# Mutating a minibinder against phosphopantetheine adenylyltransferase

The starting design is a 74-residue minibinder that rests its first and third helices on phosphopantetheine adenylyltransferase from Sphaerochaeta. All structures and outcomes here are computed predictions, and experiments might show something different.

Target sequence: MSVLSRTAILPGSFDPPTNGHIDIIERSARLYEKLYVVVAENVQKQCLFTAEERMDMLRQILCDHKNIEVVSYRGLVVDFARDHQVGVMIRGVRALVDFGYEFELAMTNKQLNPNLEVLFMPTSPKYFQLRSSAIKEMAAYGADISPMVPPLVVQMMRNRIKLLTL

Starting binder: MTLIQGAEMVFADVLREQVLEGKEDFEDAYERFLDEFDVWLRANGMSLGDLSDDEMAEIRRQTELYFDYNFNFV

The binder's first helix lies across target L76, T108 and L112, with binder R16 forming a salt bridge to target D79. The third helix meets the target helix carrying Y101 and L105, while the tail reaches target P11, A40 and R91. Each candidate is compared with the reference, the best design so far, which is initially this one.

## Q5→L and V19→W

In the first helix, Q5 grazes target Q111 and V19 rests on target R74 and G75. What do leucine and tryptophan do here?

The candidate scores below the reference and has no reliable pose. Tryptophan may be too bulky beside that target loop, though either mutation could be responsible.

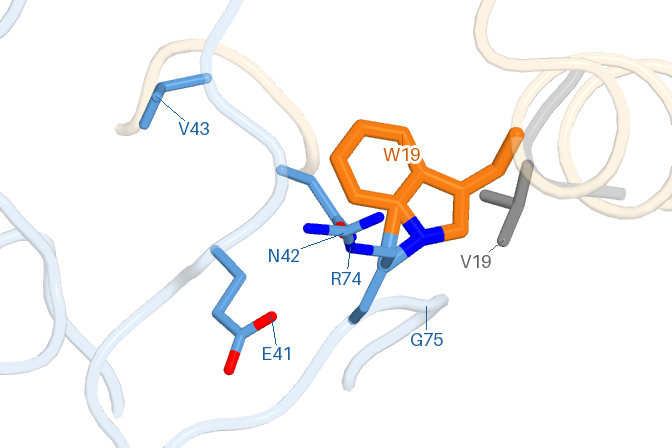
V19→W near target N42, R74 and G75, with the old side chain gray, the new one orange and target residues blue. Here and below, any dashes link polar atoms that lie close in one sampled model; the description keeps to bonds found in a majority of the models.

## E24→H and N70→V

Loop residue E24 touches target Q44, and third-helix N70 shares a backbone hydrogen bond with target V77. How do histidine and valine fare?

They score far below the reference, leaving the binder's placement uncertain. Valine branches close to the backbone and might disturb that bond, but its effect is not isolated.

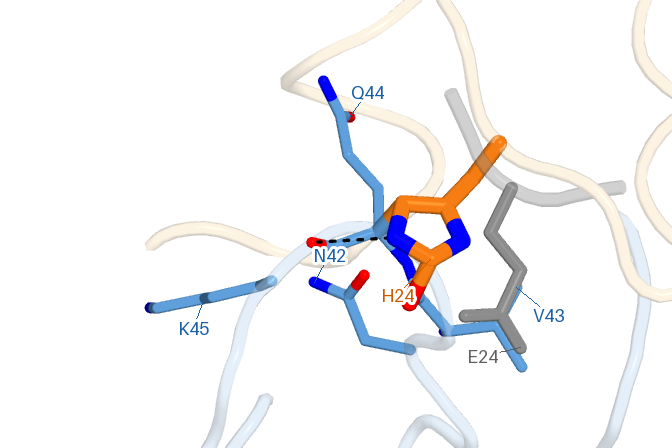
E24→H beside target N42, V43, Q44 and K45.

## E8→Y and V74→Q

First-helix E8 hydrogen-bonds to target T108, and terminal V74 has a backbone hydrogen bond with target R91. What follows from tyrosine and glutamine?

The candidate scores about level with the reference, which stays. Y8 lies against target L105 and T108, perhaps trading a hydrogen bond for packing, and Q74 preserves the backbone bond.

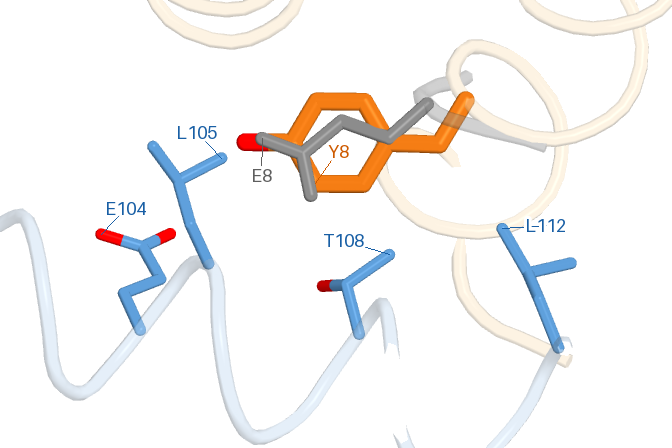
E8→Y near target L105, T108 and L112.

## A12→T

What happens when first-helix A12, which sits against target L112, becomes threonine?

The score is essentially unchanged, and the mutation is not kept. T12 only brushes target L76, while binder R16 loses its packing there. Binder Y69 and F73 gain contacts, so small shifts may cancel.

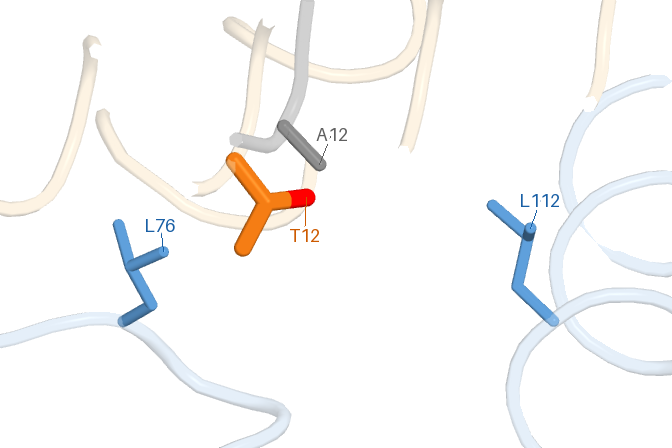
A12→T with target L76 and L112.

## N70→W

N70 holds target V77 backbone to backbone. What if tryptophan alone replaces it?

This candidate scores far below the reference, with no dependable pose. Although a backbone bond needs no particular side chain, it requires a close approach that a large indole ring probably obstructs.

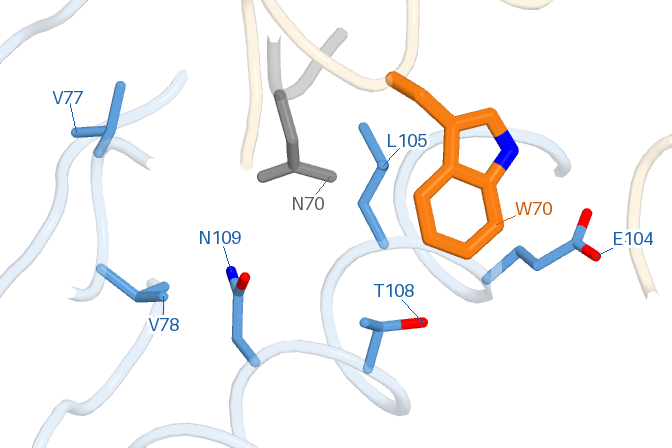
N70→W among target V77, V78, L105 and N109.

## L65→Y and N70→I

Third-helix L65 leans on target Y101 and L105, and N70 bonds to target V77. How do tyrosine and isoleucine compare?

Together they score below the reference, and the complex is not predicted with confidence. Losing asparagine may again be costly, while tyrosine's share is unknown.

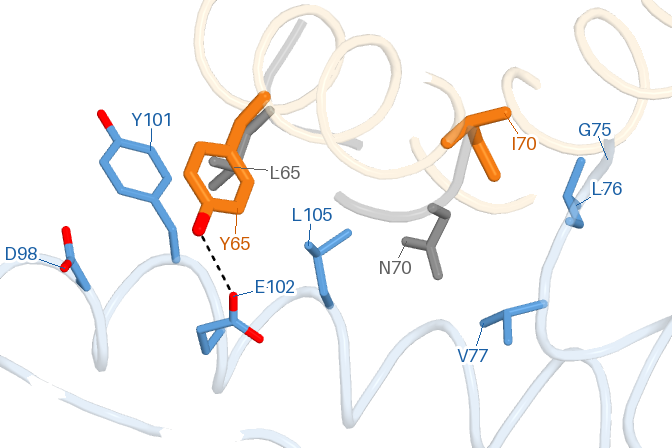
L65→Y and N70→I with target L76, V77, Y101 and L105.

## Y69→D

Y69, in the third helix, lies against target L105. What does aspartate do in its place?

It scores far below the reference and yields no trustworthy pose. A short, charged side chain is probably a poor substitute for a ring against this nonpolar surface.

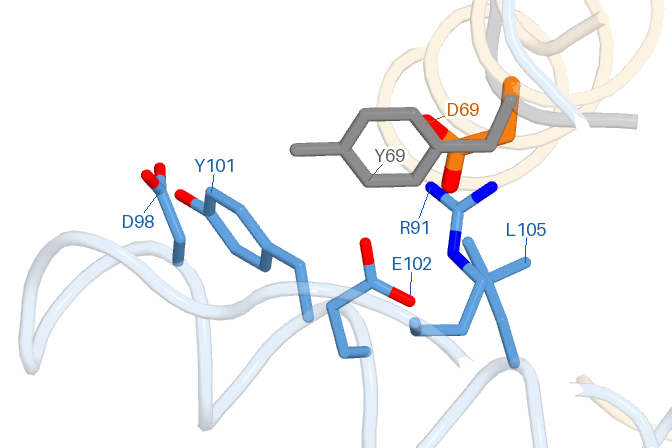
Y69→D, laid onto the earlier design's pose, near target R91, E102 and L105.

## A12→L and Y66→Q

First-helix A12 and third-helix Y66 both contact target L112. What comes of making them leucine and glutamine?

The pair scores below the reference, without a clear binding arrangement. Crowding at position 12 and lost aromatic packing at 66 are both plausible causes.

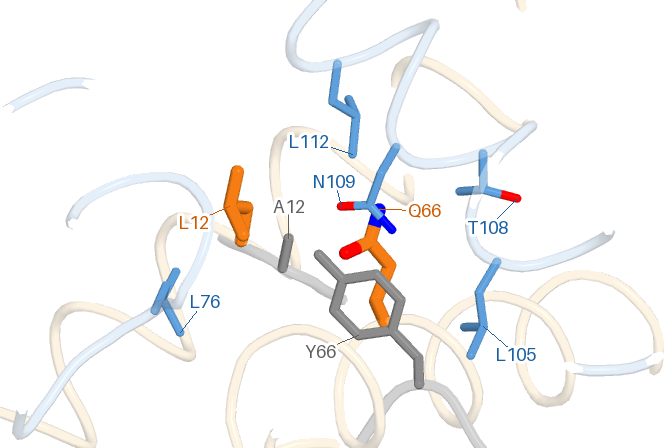
A12→L and Y66→Q near target L76, N109 and L112.

## E24→T and F73→S

E24 touches target Q44, while tail residue F73 nestles among target P11, V39, A40 and V77. How does the binder respond to threonine and serine?

It scores below the reference and cannot be placed reliably. Serine would leave much of the ring's pocket empty, a likely cost, although T24 may contribute.

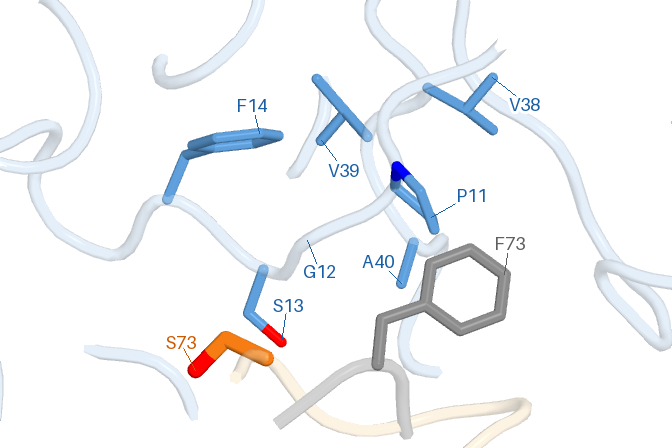
F73→S beside target P11, V39 and A40.

## A12→F and V19→W

A12 meets target L112, and V19 meets target R74 and G75. What if both become aromatic?

The result scores far below the reference, with an uncertain pose. Both candidates containing W19 lose ground, suggesting limited room along the first helix, but neither tests it alone.

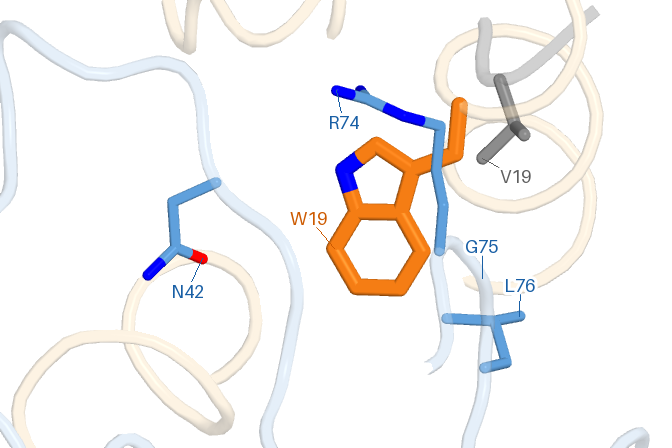
V19→W near target R74, G75 and L76.

## E24→V and Y69→F

E24 rests on target Q44 and Y69 on target L105. What happens with valine in the loop and phenylalanine in the helix?

The candidate scores far above the reference and takes its place. V24 only skims target V43 and Q44. F69 settles among target V78, M89, R91, L105, A106, N109, L116 and V118, adding a backbone hydrogen bond with R91, and binder Y66 gains a hydrogen bond to target N113. Removing tyrosine's hydroxyl plausibly lets the ring enter a largely nonpolar pocket, though the two mutations are not tested separately.

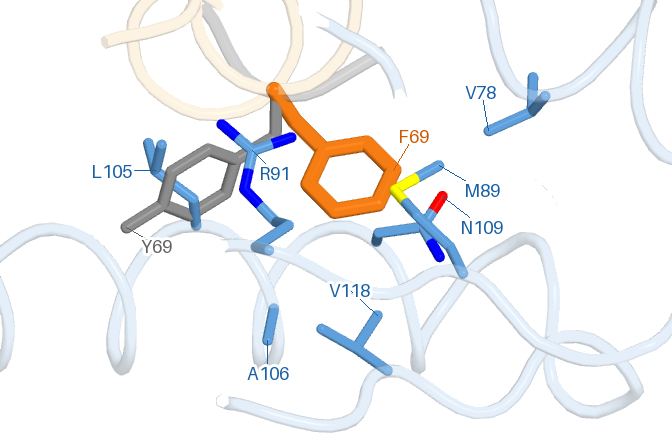
Y69→F among target V78, M89, L105 and V118, with the old binder laid onto the new pose.

## V74→D

In the reference, now carrying V24 and F69, V74 lies against target R94. What does aspartate do at this chain end?

It scores above the reference and is carried forward. D74 forms salt bridges with target R94 and R131 and a backbone hydrogen bond with target H21. A negative charge likely suits this arginine-rich patch better than a hydrocarbon does.

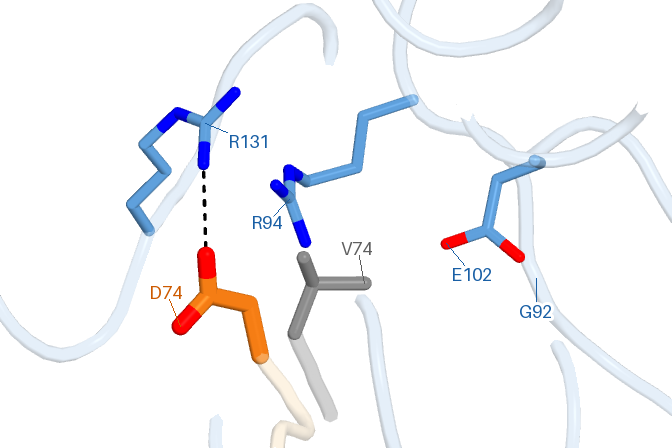
V74→D near target R94 and R131.

## N70→I

N70 now touches target L76 and V78, and its side chain hydrogen-bonds to the backbone of target V77 and V78. How does isoleucine fare on its own?

It scores far below the reference. I70 keeps the packing but cannot make the hydrogen bonds. Because the residues are similar in size, the amide group appears to be what matters.

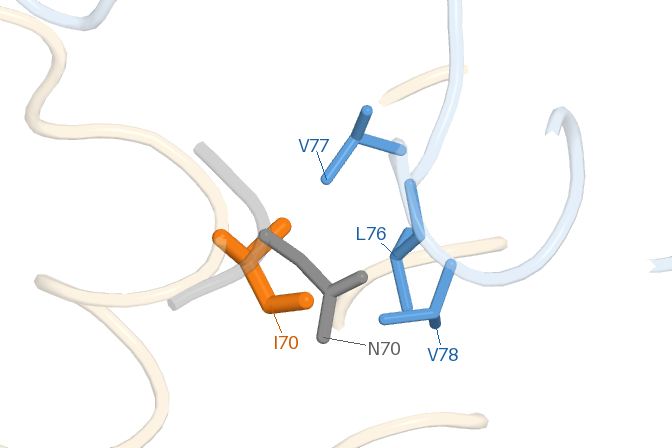
N70→I against target L76, V77 and V78.

## D25→P

Loop residue D25 makes only glancing contact with target Q44. What is the effect of proline?

The candidate scores below the reference. P25 has no lasting target contact, and binder Q5, Y66 and D74 lose polar links to target Q111, N113 and R131, respectively. Proline's rigid backbone may reshape the loop and shift distant contacts.

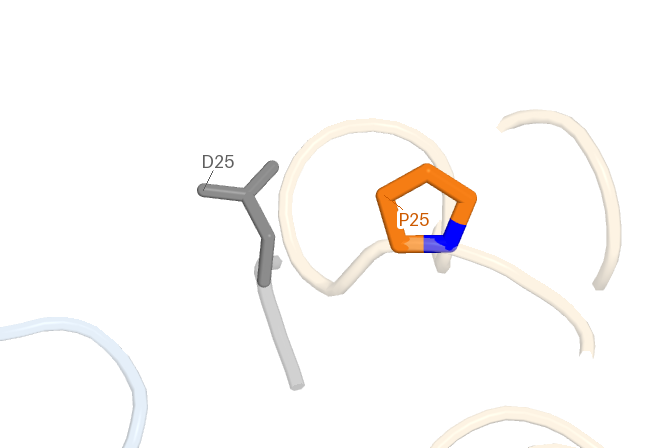
D25→P, with the old binder laid onto the new pose and no target residue close enough to draw.

## F69→D and F73→Y

F69 fills the pocket around target M89 and V118, and F73 the one around target P11 and A40. What do aspartate and tyrosine make of these sites?

They score far below the reference. D69 forms a salt bridge with target R91 and touches L105, but abandons most of its pocket. Y73 rests on target S13 instead of its former partners. The salt bridge apparently cannot repay the nonpolar packing lost at both sites.

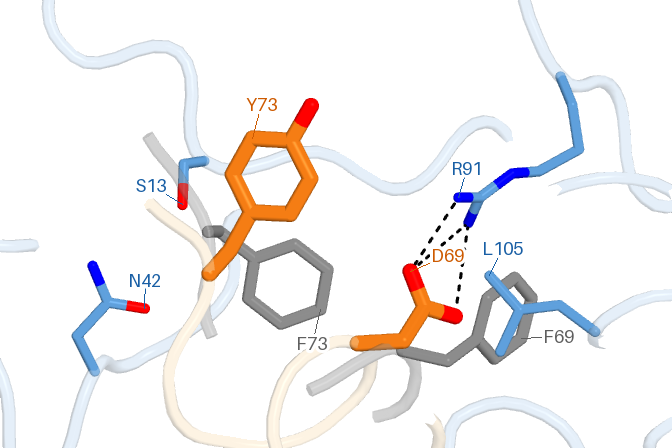
F69→D and F73→Y near target S13, R91 and L105, with the old binder laid onto the new pose.

## R16→Y and N70→M

First-helix R16 touches target L76 and pairs with target D79, close to the target's like-charged R82. N70 bonds to the target backbone at V77 and V78. What if they become tyrosine and methionine?

Scoring far below the reference, this candidate has no convincing pose. The new side chains cannot reproduce the salt bridge or the amide's bonds, and either loss could matter.

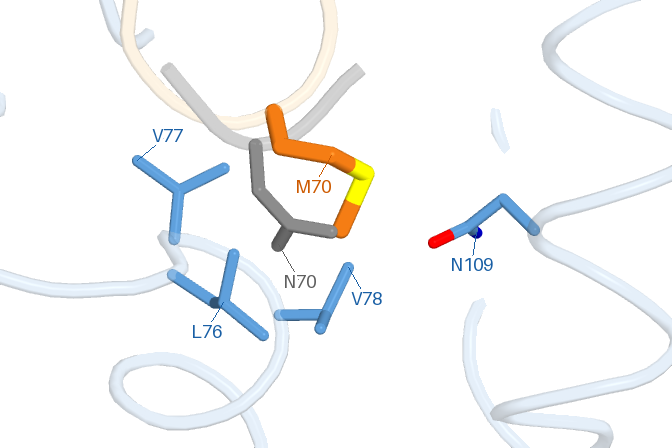
N70→M near target L76, V77, V78 and N109.

## E8→L and L20→E

In the first helix, E8 now only grazes target T108, Q111 and L112, and L20 just reaches target R74. What happens when the two swap residue types?

The candidate scores above the reference and replaces it. L8 and binder Q62 both pack against target T108, while E20 has no steady target partner. Putting a nonpolar group at the interface and a charge toward solvent may explain the gain, though neither mutation can be credited alone.

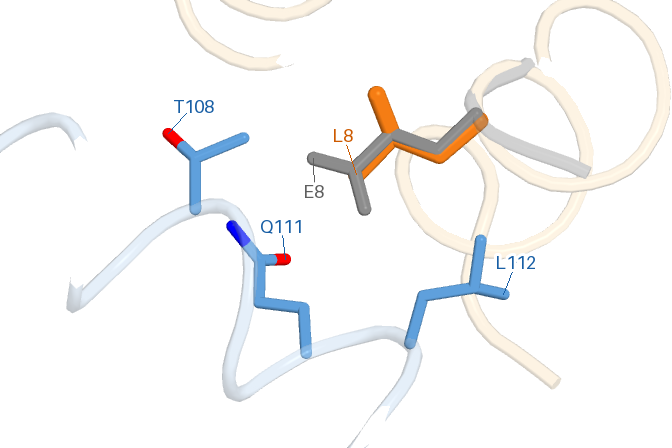
E8→L beside target T108, Q111 and L112.

## V24→A and F73→Q

V24 lightly touches target N42, and F73 contacts target P11, G12, A40, V77 and R91. How do alanine and glutamine compare?

The pair scores below the reference. A24 stays peripheral, while Q73 retains target P11, G12 and A40 but loses V77, R91 and the backbone bonds with S13 and K45. Binder F69 also lets go of target R91. Glutamine probably fills the pocket less well, though A24 may share the cost.

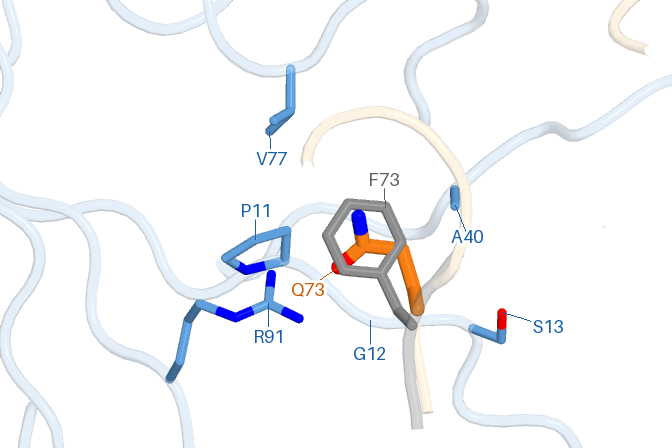
F73→Q among target P11, A40, V77 and R91.

## D25→Y and N70→V

D25 brushes target Q44, and N70 grips the target backbone at V77 and V78. Where do tyrosine and valine leave the design?

It scores below the reference. Y25 finds no stable target contact, and V70 touches target L76 and V78 without hydrogen bonding. This fits a need for the amide, although Y25 may also contribute.

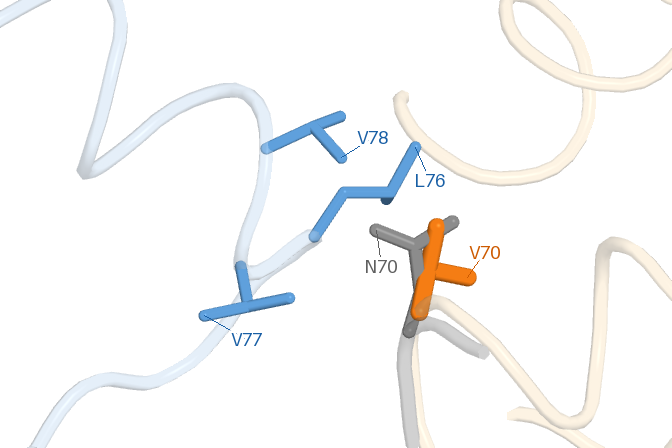
N70→V beside target L76, V77 and V78.

## The design with E8→L, L20→E, E24→V, Y69→F and V74→D

The best design overall carries these five mutations. It scores far above the start, and its interface is predicted with confidence.

Final binder: MTLIQGALMVFADVLREQVEEGKVDFEDAYERFLDEFDVWLRANGMSLGDLSDDEMAEIRRQTELYFDFNFNFD

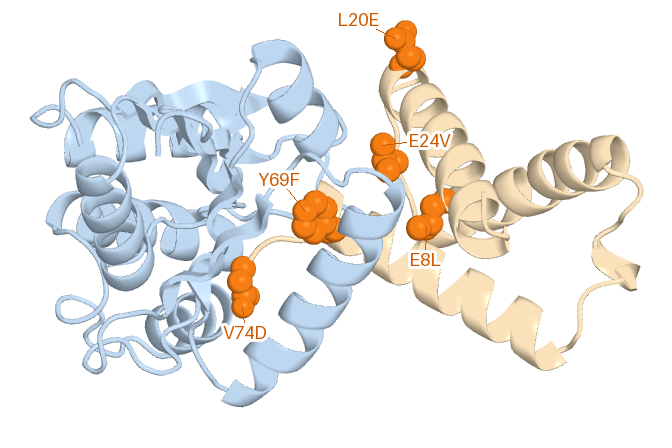
The final complex, with the target pale blue, the binder pale orange and side chains that differ from the start as orange spheres.

## What does this target want from a binder?

The predictions favor an interface centered on the end of the binder's third helix and its tail. Phenylalanine at 69 fills the nonpolar pocket around target V78, M89 and L105, and phenylalanine at 73 covers target P11 and A40. Asparagine at 70 bonds to the target backbone, and every candidate replacing it scores lower. Aspartate at 74 complements the target's arginines, pairing with R131 in the final model.

Support comes from binder L8, L65 and Y66 along the target helix bearing T108, and from binder R16 opposite target D79.

The predictions argue against a charge at binder position 69, hydrophobic replacements at 70 and proline at 25. More tentatively, since the evidence comes from paired mutations, they disfavor polar groups at 73 and bulky side chains at 12 and 19.